# Tuning a nanobody against a ParE-like toxin

The target is a ParE-like toxin domain protein from a type II toxin-antitoxin system in the Patescibacteria group, and the binder is a 122-residue nanobody.

Target sequence: MSEPENASYQIVTIPVSRQALKKLPLRIRKHLISAMEILKTDPYQTEELQPPWSGFRSLHSKYQNTQYRIVYEVDKTNSRVIIRYAATRENFYRDLRHLHLKPLVKNETSG

Starting design: QVQLVESGGGLVQPGGSLRLSCAASGFDLDDSIMGWYRQAPGKQRELVARFIDDDLRRYADSVKGRFTISGDNAKNTVYLQMNSLKPEDTAVYYCNARLFYDDSVFGSDQYWGQGTQVTVSS

A model of the two together, with the target as the first chain:
């Protein structure tokens, strides 16, 4: 796997996803960060979420019998993968509903 | 002070083996993501292998099945066992560390060793 020369996308976070990742023990965070590396070259190979979260994708990763989900958007214009949230599978959809997730990719103006 | 010191490079015939070592100081391996990169003359540096922990290791396609990365927390050292070496493996091999010492989720710094030369030639 040759990552530096083949990477097309930069992975970025927003405040919510940064906090979600920081709450994870470092061992788990390292596993998720490693799993995210594929997103730098092929961010579209993952599962697209069902409505009402159309346009978002989910990366699945398992560590020590716990399944984790990372939700993200692809900003093709700026070559970015925007990590929107991370949680265990058990809490994932409950947490997404509370976040009132809205796409950031188009020229959205923050109010 | 963070230091990475590579050793174990040398001249070897095709089909031979070498074991590279990267002795780390100034941090624990458990607090890092470690990697081996290589750079051949006239080429860009490329990832060879990444050690996240004993349960998760990543390899470039060109070395899968031939190279093994491992870590030894007691010695604070990461190894690259290189088997079935080919002339195209000739390069300077560098150890790399990503550390998580600040508010950065992904690790904000990368540290590099001096490199060790591996030459595969008959």
């Amino acid at each position: 796997m040759s990552e530096p020369e083949n990477a097309s996308y930069q992975i970025v976070t927003i405040p919510v996803s940064r906090q979600a990742l920081k709450k994870l023990p470092l061992r788990i965070r390292k596993h998720l960060i490693s799993a995210m590396e594929i997103l730098k070259t092929d961010p579209y190979q993952t599962e697209e979420l069902q409505p009402p979260w159309s346009g978002f994708r989910s990366l699945h990763s398992k560590y020590q019998n716990t399944q984790y989900r990372i939700v993200y958007e692809v900003d093709k214009t700026n070559s970015r993968v925007i990590i929107r949230y991370a949680a265990t599978r058990e809490n994932f959809y409950r947490d997404l509903r509370h976040l009132h997730l809205k796409p950031l990719v188009k020229n959205e103006t923050s109010g | 002070q963070v230091q990475l010191v590579e050793s174990g490079g040398g001249l070897v015939q095709p089909g031979g083996s070498l074991r590279l070592s990267c002795a780390a100081s100034g941090f624990d391996l458990d607090d890092s993501i470690m990697g081996w990169y290589r750079q051949a003359p006239g080429k860009q540096r490329e990832l060879v292998a990444r050690f996240i922990d004993d349960d998760l290791r990543r390899y470039a396609d060109s070395v899968k099945g031939r190279f093994t990365i491992s870590g030894d927390n007691a010695k604070n050292t990461v190894y690259l066992q290189m088997n079935s070496l080919k002339p195209e493996d000739t390069a300077v091999y560098y150890c790399n560390a990503r550390l998580f010492y600040d508010d950065s989720v992904f690790g904000s710094d990368q540290y590099w060793g001096q490199g060790t030369q591996v030459t595969v030639s008959s």

Every structure and binding change here is a computational prediction, unconfirmed by measurement. Numbering is sequential along each chain, and residues belong to the binder unless marked as the target's.

The starting design sits on a largely helical surface. In CDR1, D30 and S32 make backbone hydrogen bonds to target K30. In CDR2, I52, D53 and L56 cover target K30, H31 and S34, while R50 forms a salt bridge with target E37. CDR3 supplies hydrophobic contact through F100, V105 and F106. Each step mutates the best design so far, the incumbent.

1. L99V shortens a CDR3 residue with no lasting target contact. Seemingly, the variant's predicted affinity is higher than the starting design's, and it becomes the incumbent. V99 has no stable contact either, but the binder shifts: D30 pairs with target R27, D31 meets target L26, D53 meets target Y63, and R98 leaves the like-charged target K40. The benefit is probably indirect, through loop positioning.

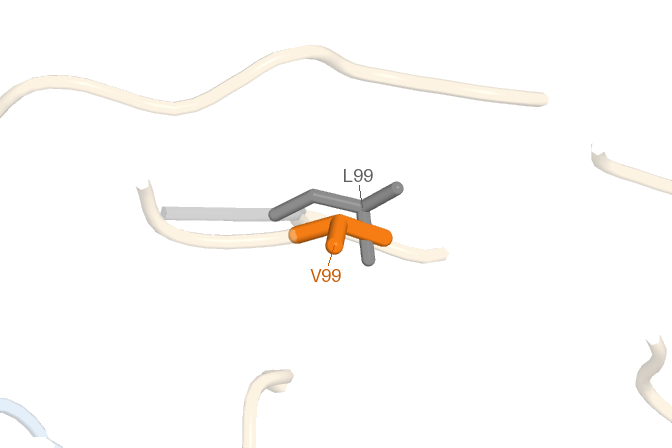
L99V, with the old binder overlaid on the new pose: the old side chain is gray, the new one orange, and no target residue (blue in other close-ups) is near enough to draw. These views use one predicted model apiece and draw its polar contacts as dashes; the text goes by what most predictions agree on, which may be fewer bonds.

2. L29I/D30E/S32A alters CDR1, where L29 grazes target K30, D30 and S32 make backbone hydrogen bonds to it, and D30 pairs with target R27. Predicted affinity increases, and all three mutations carry forward. Those contacts persist, E30 also lies against target R27, and D31 gains a salt bridge to it. Glutamate's longer reach may help, though no mutation is tested alone.

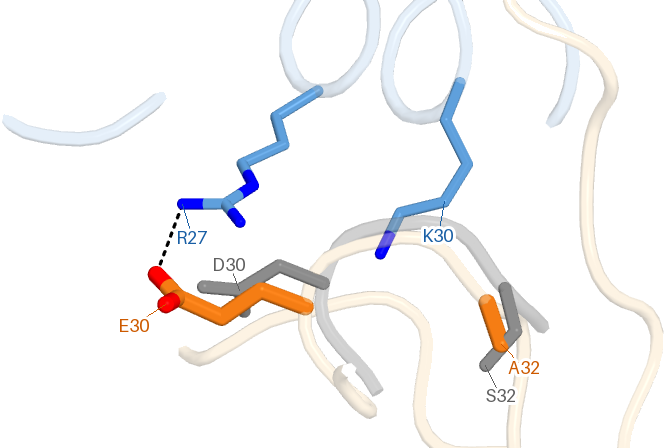
D30E and S32A beside target R27 and K30.

3. R50K/D53I/D55M changes CDR2. R50 by now has no stable partner, D53 hydrogen-bonds to target H31 and touches target Y63, and D55 contacts target Y63 and the backbone of target Q64. The short version: likely much worse binding. The variant cannot be placed reliably on the target. Replacing the aspartates with hydrophobic residues plausibly costs useful hydrogen bonds.

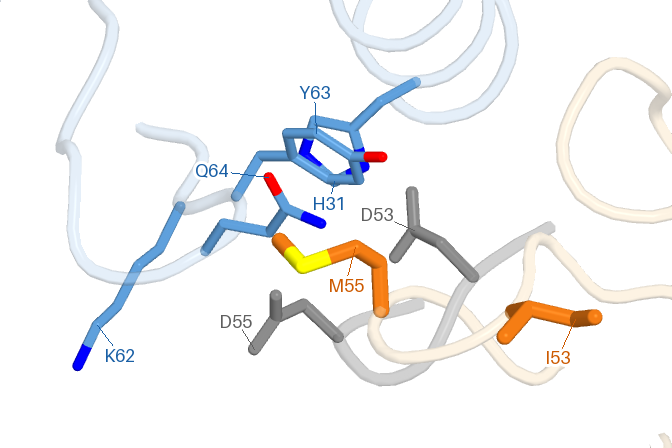
D53I and D55M with target H31, K62, Y63 and Q64.

4. D53E lengthens the acid that touches target H31 and Y63. The variant is predicted to bind far less tightly than the incumbent, and no dependable pose emerges. Since the charge is unchanged, this site appears to need aspartate's particular length and geometry.

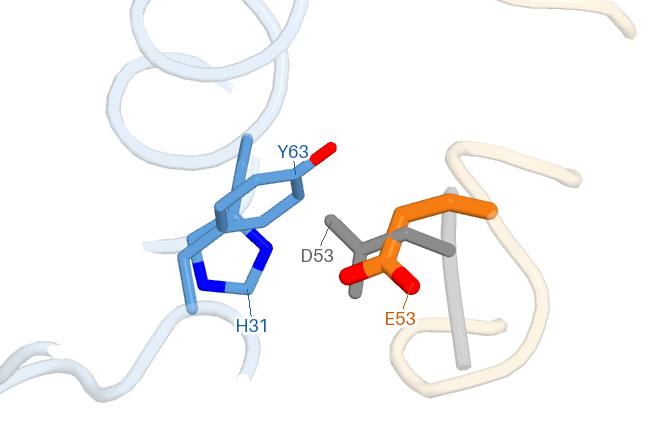
D53E beside target H31 and Y63.

5. R50Y/Y59V replaces two CDR2 residues without persistent target contacts. Flagging this pair: probably looser than the incumbent, as modelled. Neither new residue engages the target, while F100 loses target I33 and S104 loses its backbone hydrogen bond to target R29. One or both original residues may support the loops indirectly.

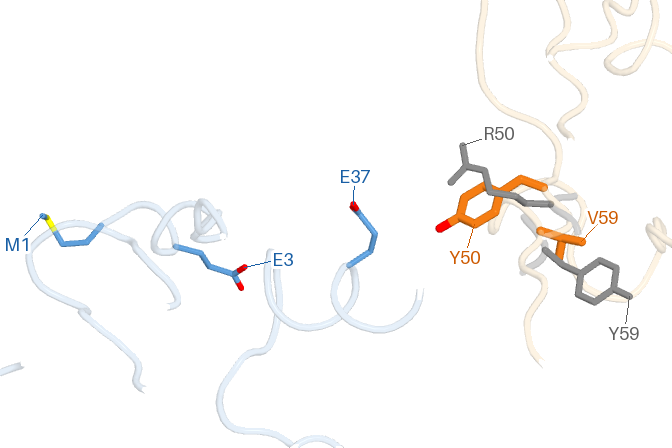
R50Y and Y59V with target M1, E3 and E37.

6. D28N/R50I/Y59G changes the same two positions along with D28, which forms a salt bridge with target R27. Computed affinity appears far lower than the incumbent's. N28 loses that bridge, I50 only brushes target S34, and the binder shifts, costing E30 and D31 contacts with target R27 too. The missing charge and a more flexible glycine could both contribute.

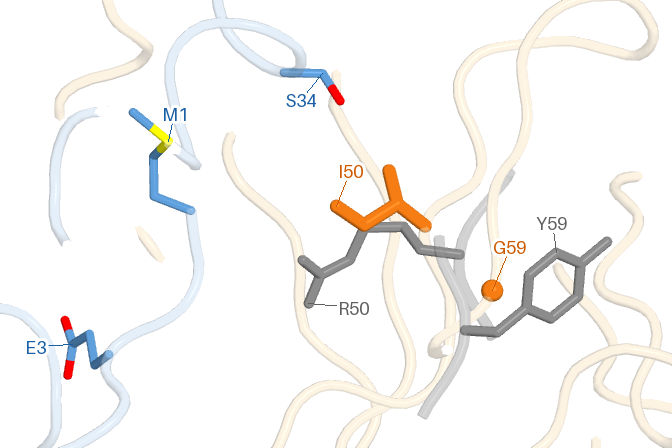
R50I and Y59G with target M1, E3 and S34.

7. In I52V/R58N/D102E, the original I52 rests against target K30 and S34, R58 hydrogen-bonds to the backbone of target S34, and D102 makes a backbone hydrogen bond to target R29. Predicted affinity is roughly maintained, so the incumbent stays. N58 loses contact, but V52 and E102 keep their backbone bonds, which may explain the tolerance.

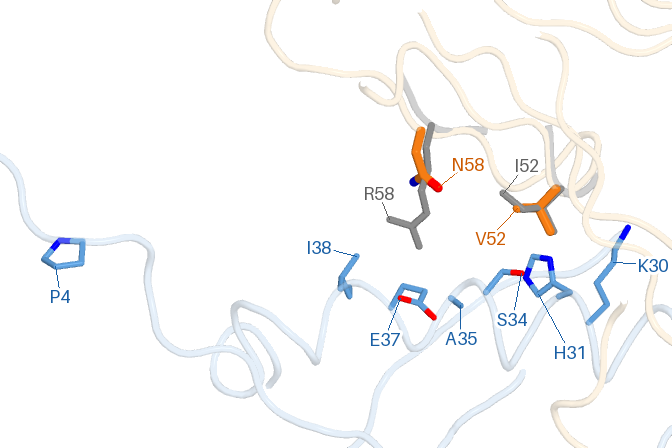
I52V and R58N near target K30, H31, S34 and E37.

8. I33V/I52V trims a methyl group from each of two isoleucines lying against target K30. In short, the prediction is better binding, and this becomes the incumbent. V33 still touches target K30, while V52 keeps its backbone bond there but now packs only against target S34. The contacts do not explain the gain, and neither mutation can claim it alone.

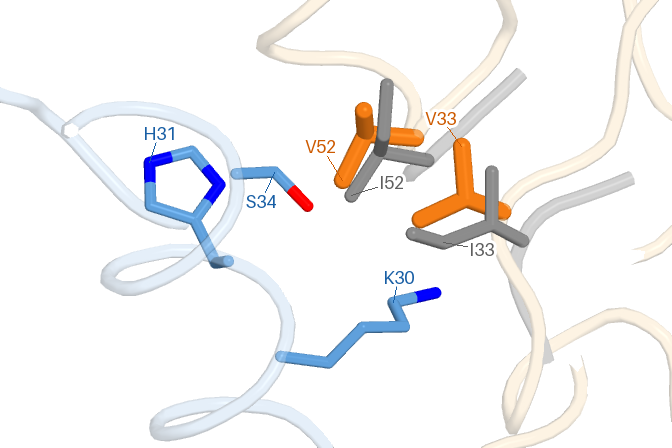
I33V and I52V with target K30, H31 and S34.

9. A32K/V52I changes two residues that make backbone hydrogen bonds to target K30. The modelled complex is far looser than the incumbent's. I52 keeps its bond, but K32 only skims target K30, the binder moves, and D28 loses its salt bridge to target R27. A new positive charge beside this basic patch is a plausible cause.

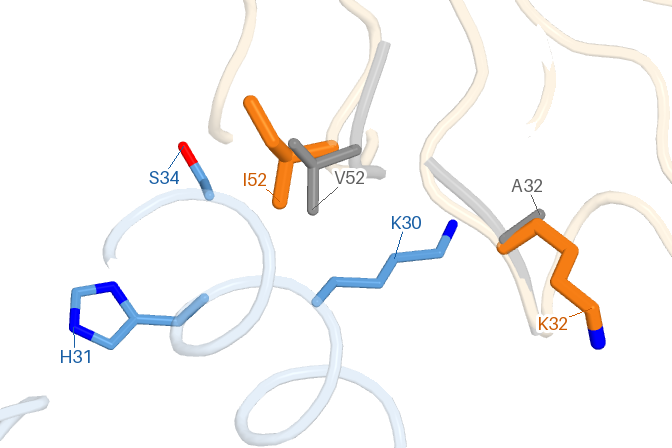
A32K and V52I with target K30, H31 and S34, the old binder overlaid on the new pose.

10. A32L/V52I revisits those same partners of target K30, with leucine at position 32. This pair is flagged as probably indistinguishable from the incumbent in predicted binding, and is not kept. Both backbone bonds hold, and R50 pairs with target E37. The contrast with step 9 implicates the lysine, probably through charge more than bulk.

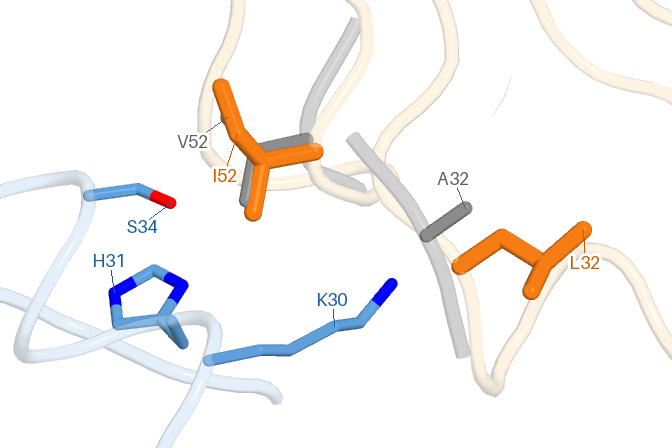
A32L and V52I with target K30, H31 and S34.

11. D53I/V105D replaces the aspartate at target H31 and Y63 and the valine nestled against target R18, L21 and K22. Predicted affinity seems far lower than the incumbent's, with no trustworthy placement on the target. Isoleucine cannot supply aspartate's side-chain hydrogen bond, and an acid may fit poorly against target L21. Either could be responsible.

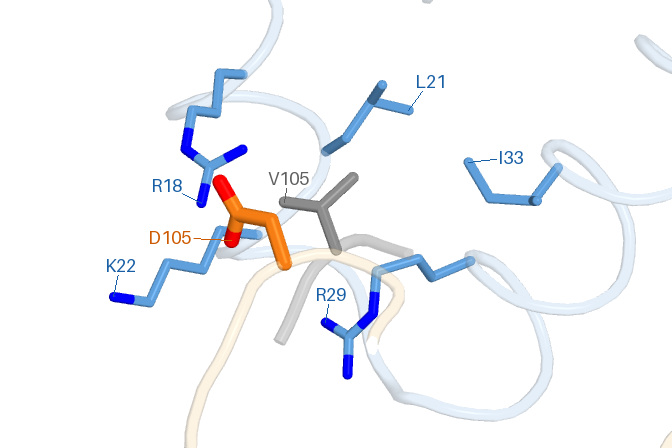
V105D with target R18, L21, K22, R29 and I33, the variant overlaid on the earlier pose.

12. D31Y replaces an acid that touches target L26 and pairs with target R27. Computed affinity holds about level, and the incumbent stays. Y31 lies against both residues, but the salt bridges from positions 28 and 31 disappear, as does Y101's backbone bond to target R29. Aromatic packing may offset those losses.

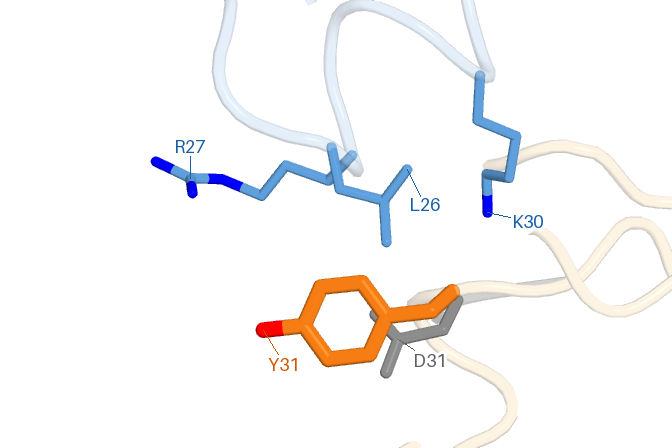
D31Y beside target L26, R27 and K30.

13. Y101L changes a CDR3 residue with a backbone hydrogen bond to target R29. The short version: no real change in expected binding, and no new incumbent. L101 makes the same bond, suggesting that the aromatic ring is dispensable.

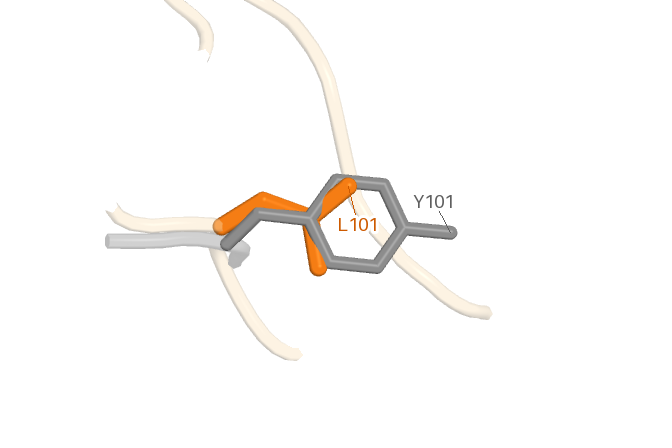
Y101L, with no target residue near enough to draw.

14. Q110N shortens a CDR3 amide that has no regular target partner. The variant is predicted to bind about as tightly as the incumbent and is set aside. N110 also stays out of contact, which probably explains the indifference.

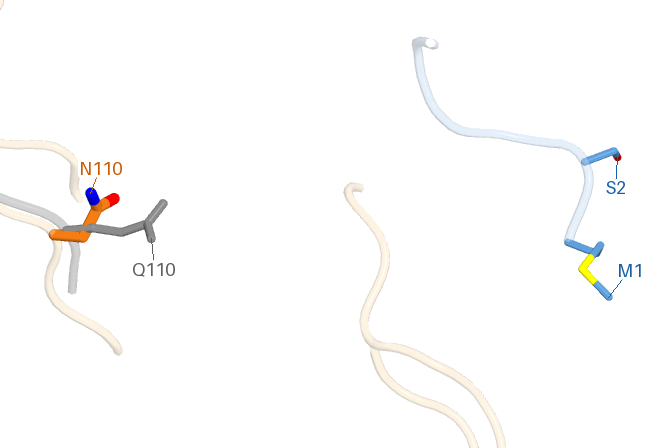
Q110N with target M1 and S2.

15. D31Q/F106L alters two loops: D31 contacts target L26 and R27, and F106 rests on target T13 and I33. Flagging this pair: predicted to be looser than the incumbent. Q31 keeps only target L26, L106 keeps only target I33, and D28 loses its salt bridge. Reduced charge pairing, a smaller hydrophobic contact or both may account for the drop.

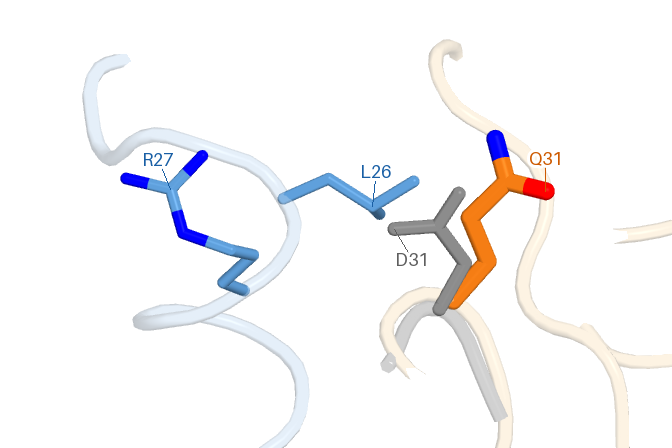
D31Q beside target L26 and R27.

16. S104N changes another residue with a backbone hydrogen bond to target R29. Seemingly, modelled affinity is about the same, and the incumbent stays. N104 merely grazes target R29, but F100 picks up target L26 and I33, perhaps in compensation.

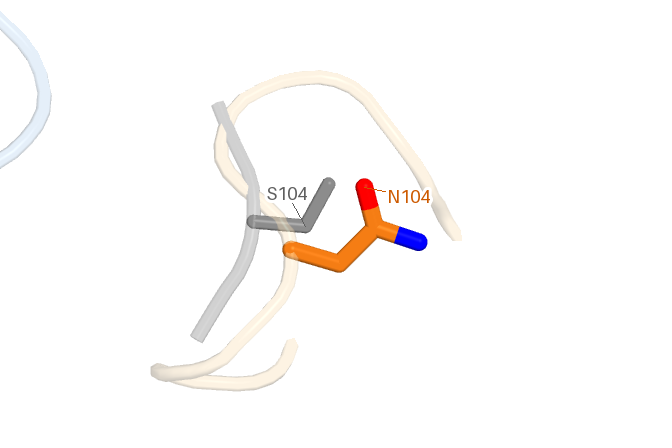
S104N, with no target residue close enough to show.

17. R50T/V52S/D53E returns to CDR2, where R50 has no lasting contact, V52 meets target K30 and S34, and D53 meets target H31 and Y63. Predicted affinity decreases sharply, and no reliable pose is found. D53E did this alone in step 4, so it may be sufficient here.

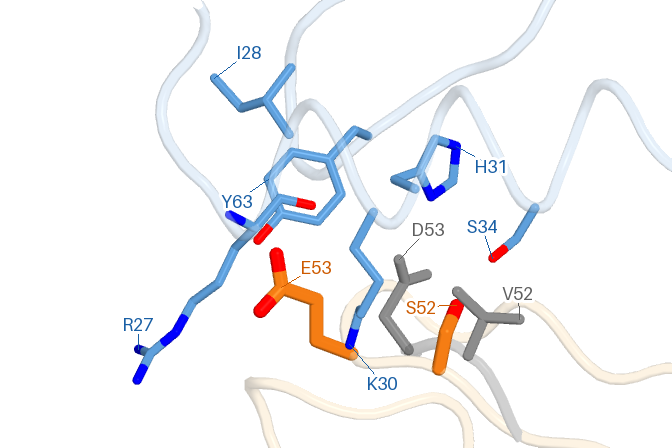
V52S and D53E near target K30, H31, S34 and Y63, the variant overlaid on the earlier pose.

The best design overall comes from step 8 and carries L29I/D30E/S32A/I33V/I52V/L99V. It is predicted to bind far better than the starting design, with a confidently modelled interface.

Final design: QVQLVESGGGLVQPGGSLRLSCAASGFDIEDAVMGWYRQAPGKQRELVARFVDDDLRRYADSVKGRFTISGDNAKNTVYLQMNSLKPEDTAVYYCNARVFYDDSVFGSDQYWGQGTQVTVSS

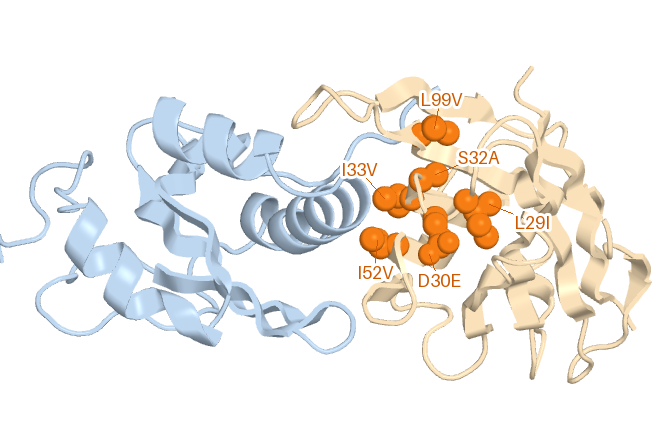
The final complex, with the target pale blue, the binder pale orange and side chains that differ from the start as orange spheres.

Against this target, the predictions favor an acidic CDR1, with D28, E30 and D31 gathered around target R27, although tyrosine is tolerated at position 31. Target K30 takes backbone hydrogen bonds from positions 30, 32 and 52. Alanine or leucine suits position 32, and valines at 33 and 52 are favored as a pair.

In CDR2, the clearest preference is aspartate at 53, against target H31 and Y63, with D55 reaching target K62 through Q64 and L56 packing alongside target H31. In CDR3, the favored design has valine at 99, hydrophobic V105 at target L21 and aromatic F106 at target T13 and I33. Positions 101, 102 and 104 meet target R29 through backbone bonds and accept the substitutions tried.

The predictions argue most directly against glutamate at 53 and lysine at 32. They also disfavor changing R50 and Y59 together and, on evidence from combined mutations only, making D53 and D55 hydrophobic, putting an acid at 105 or shrinking F106.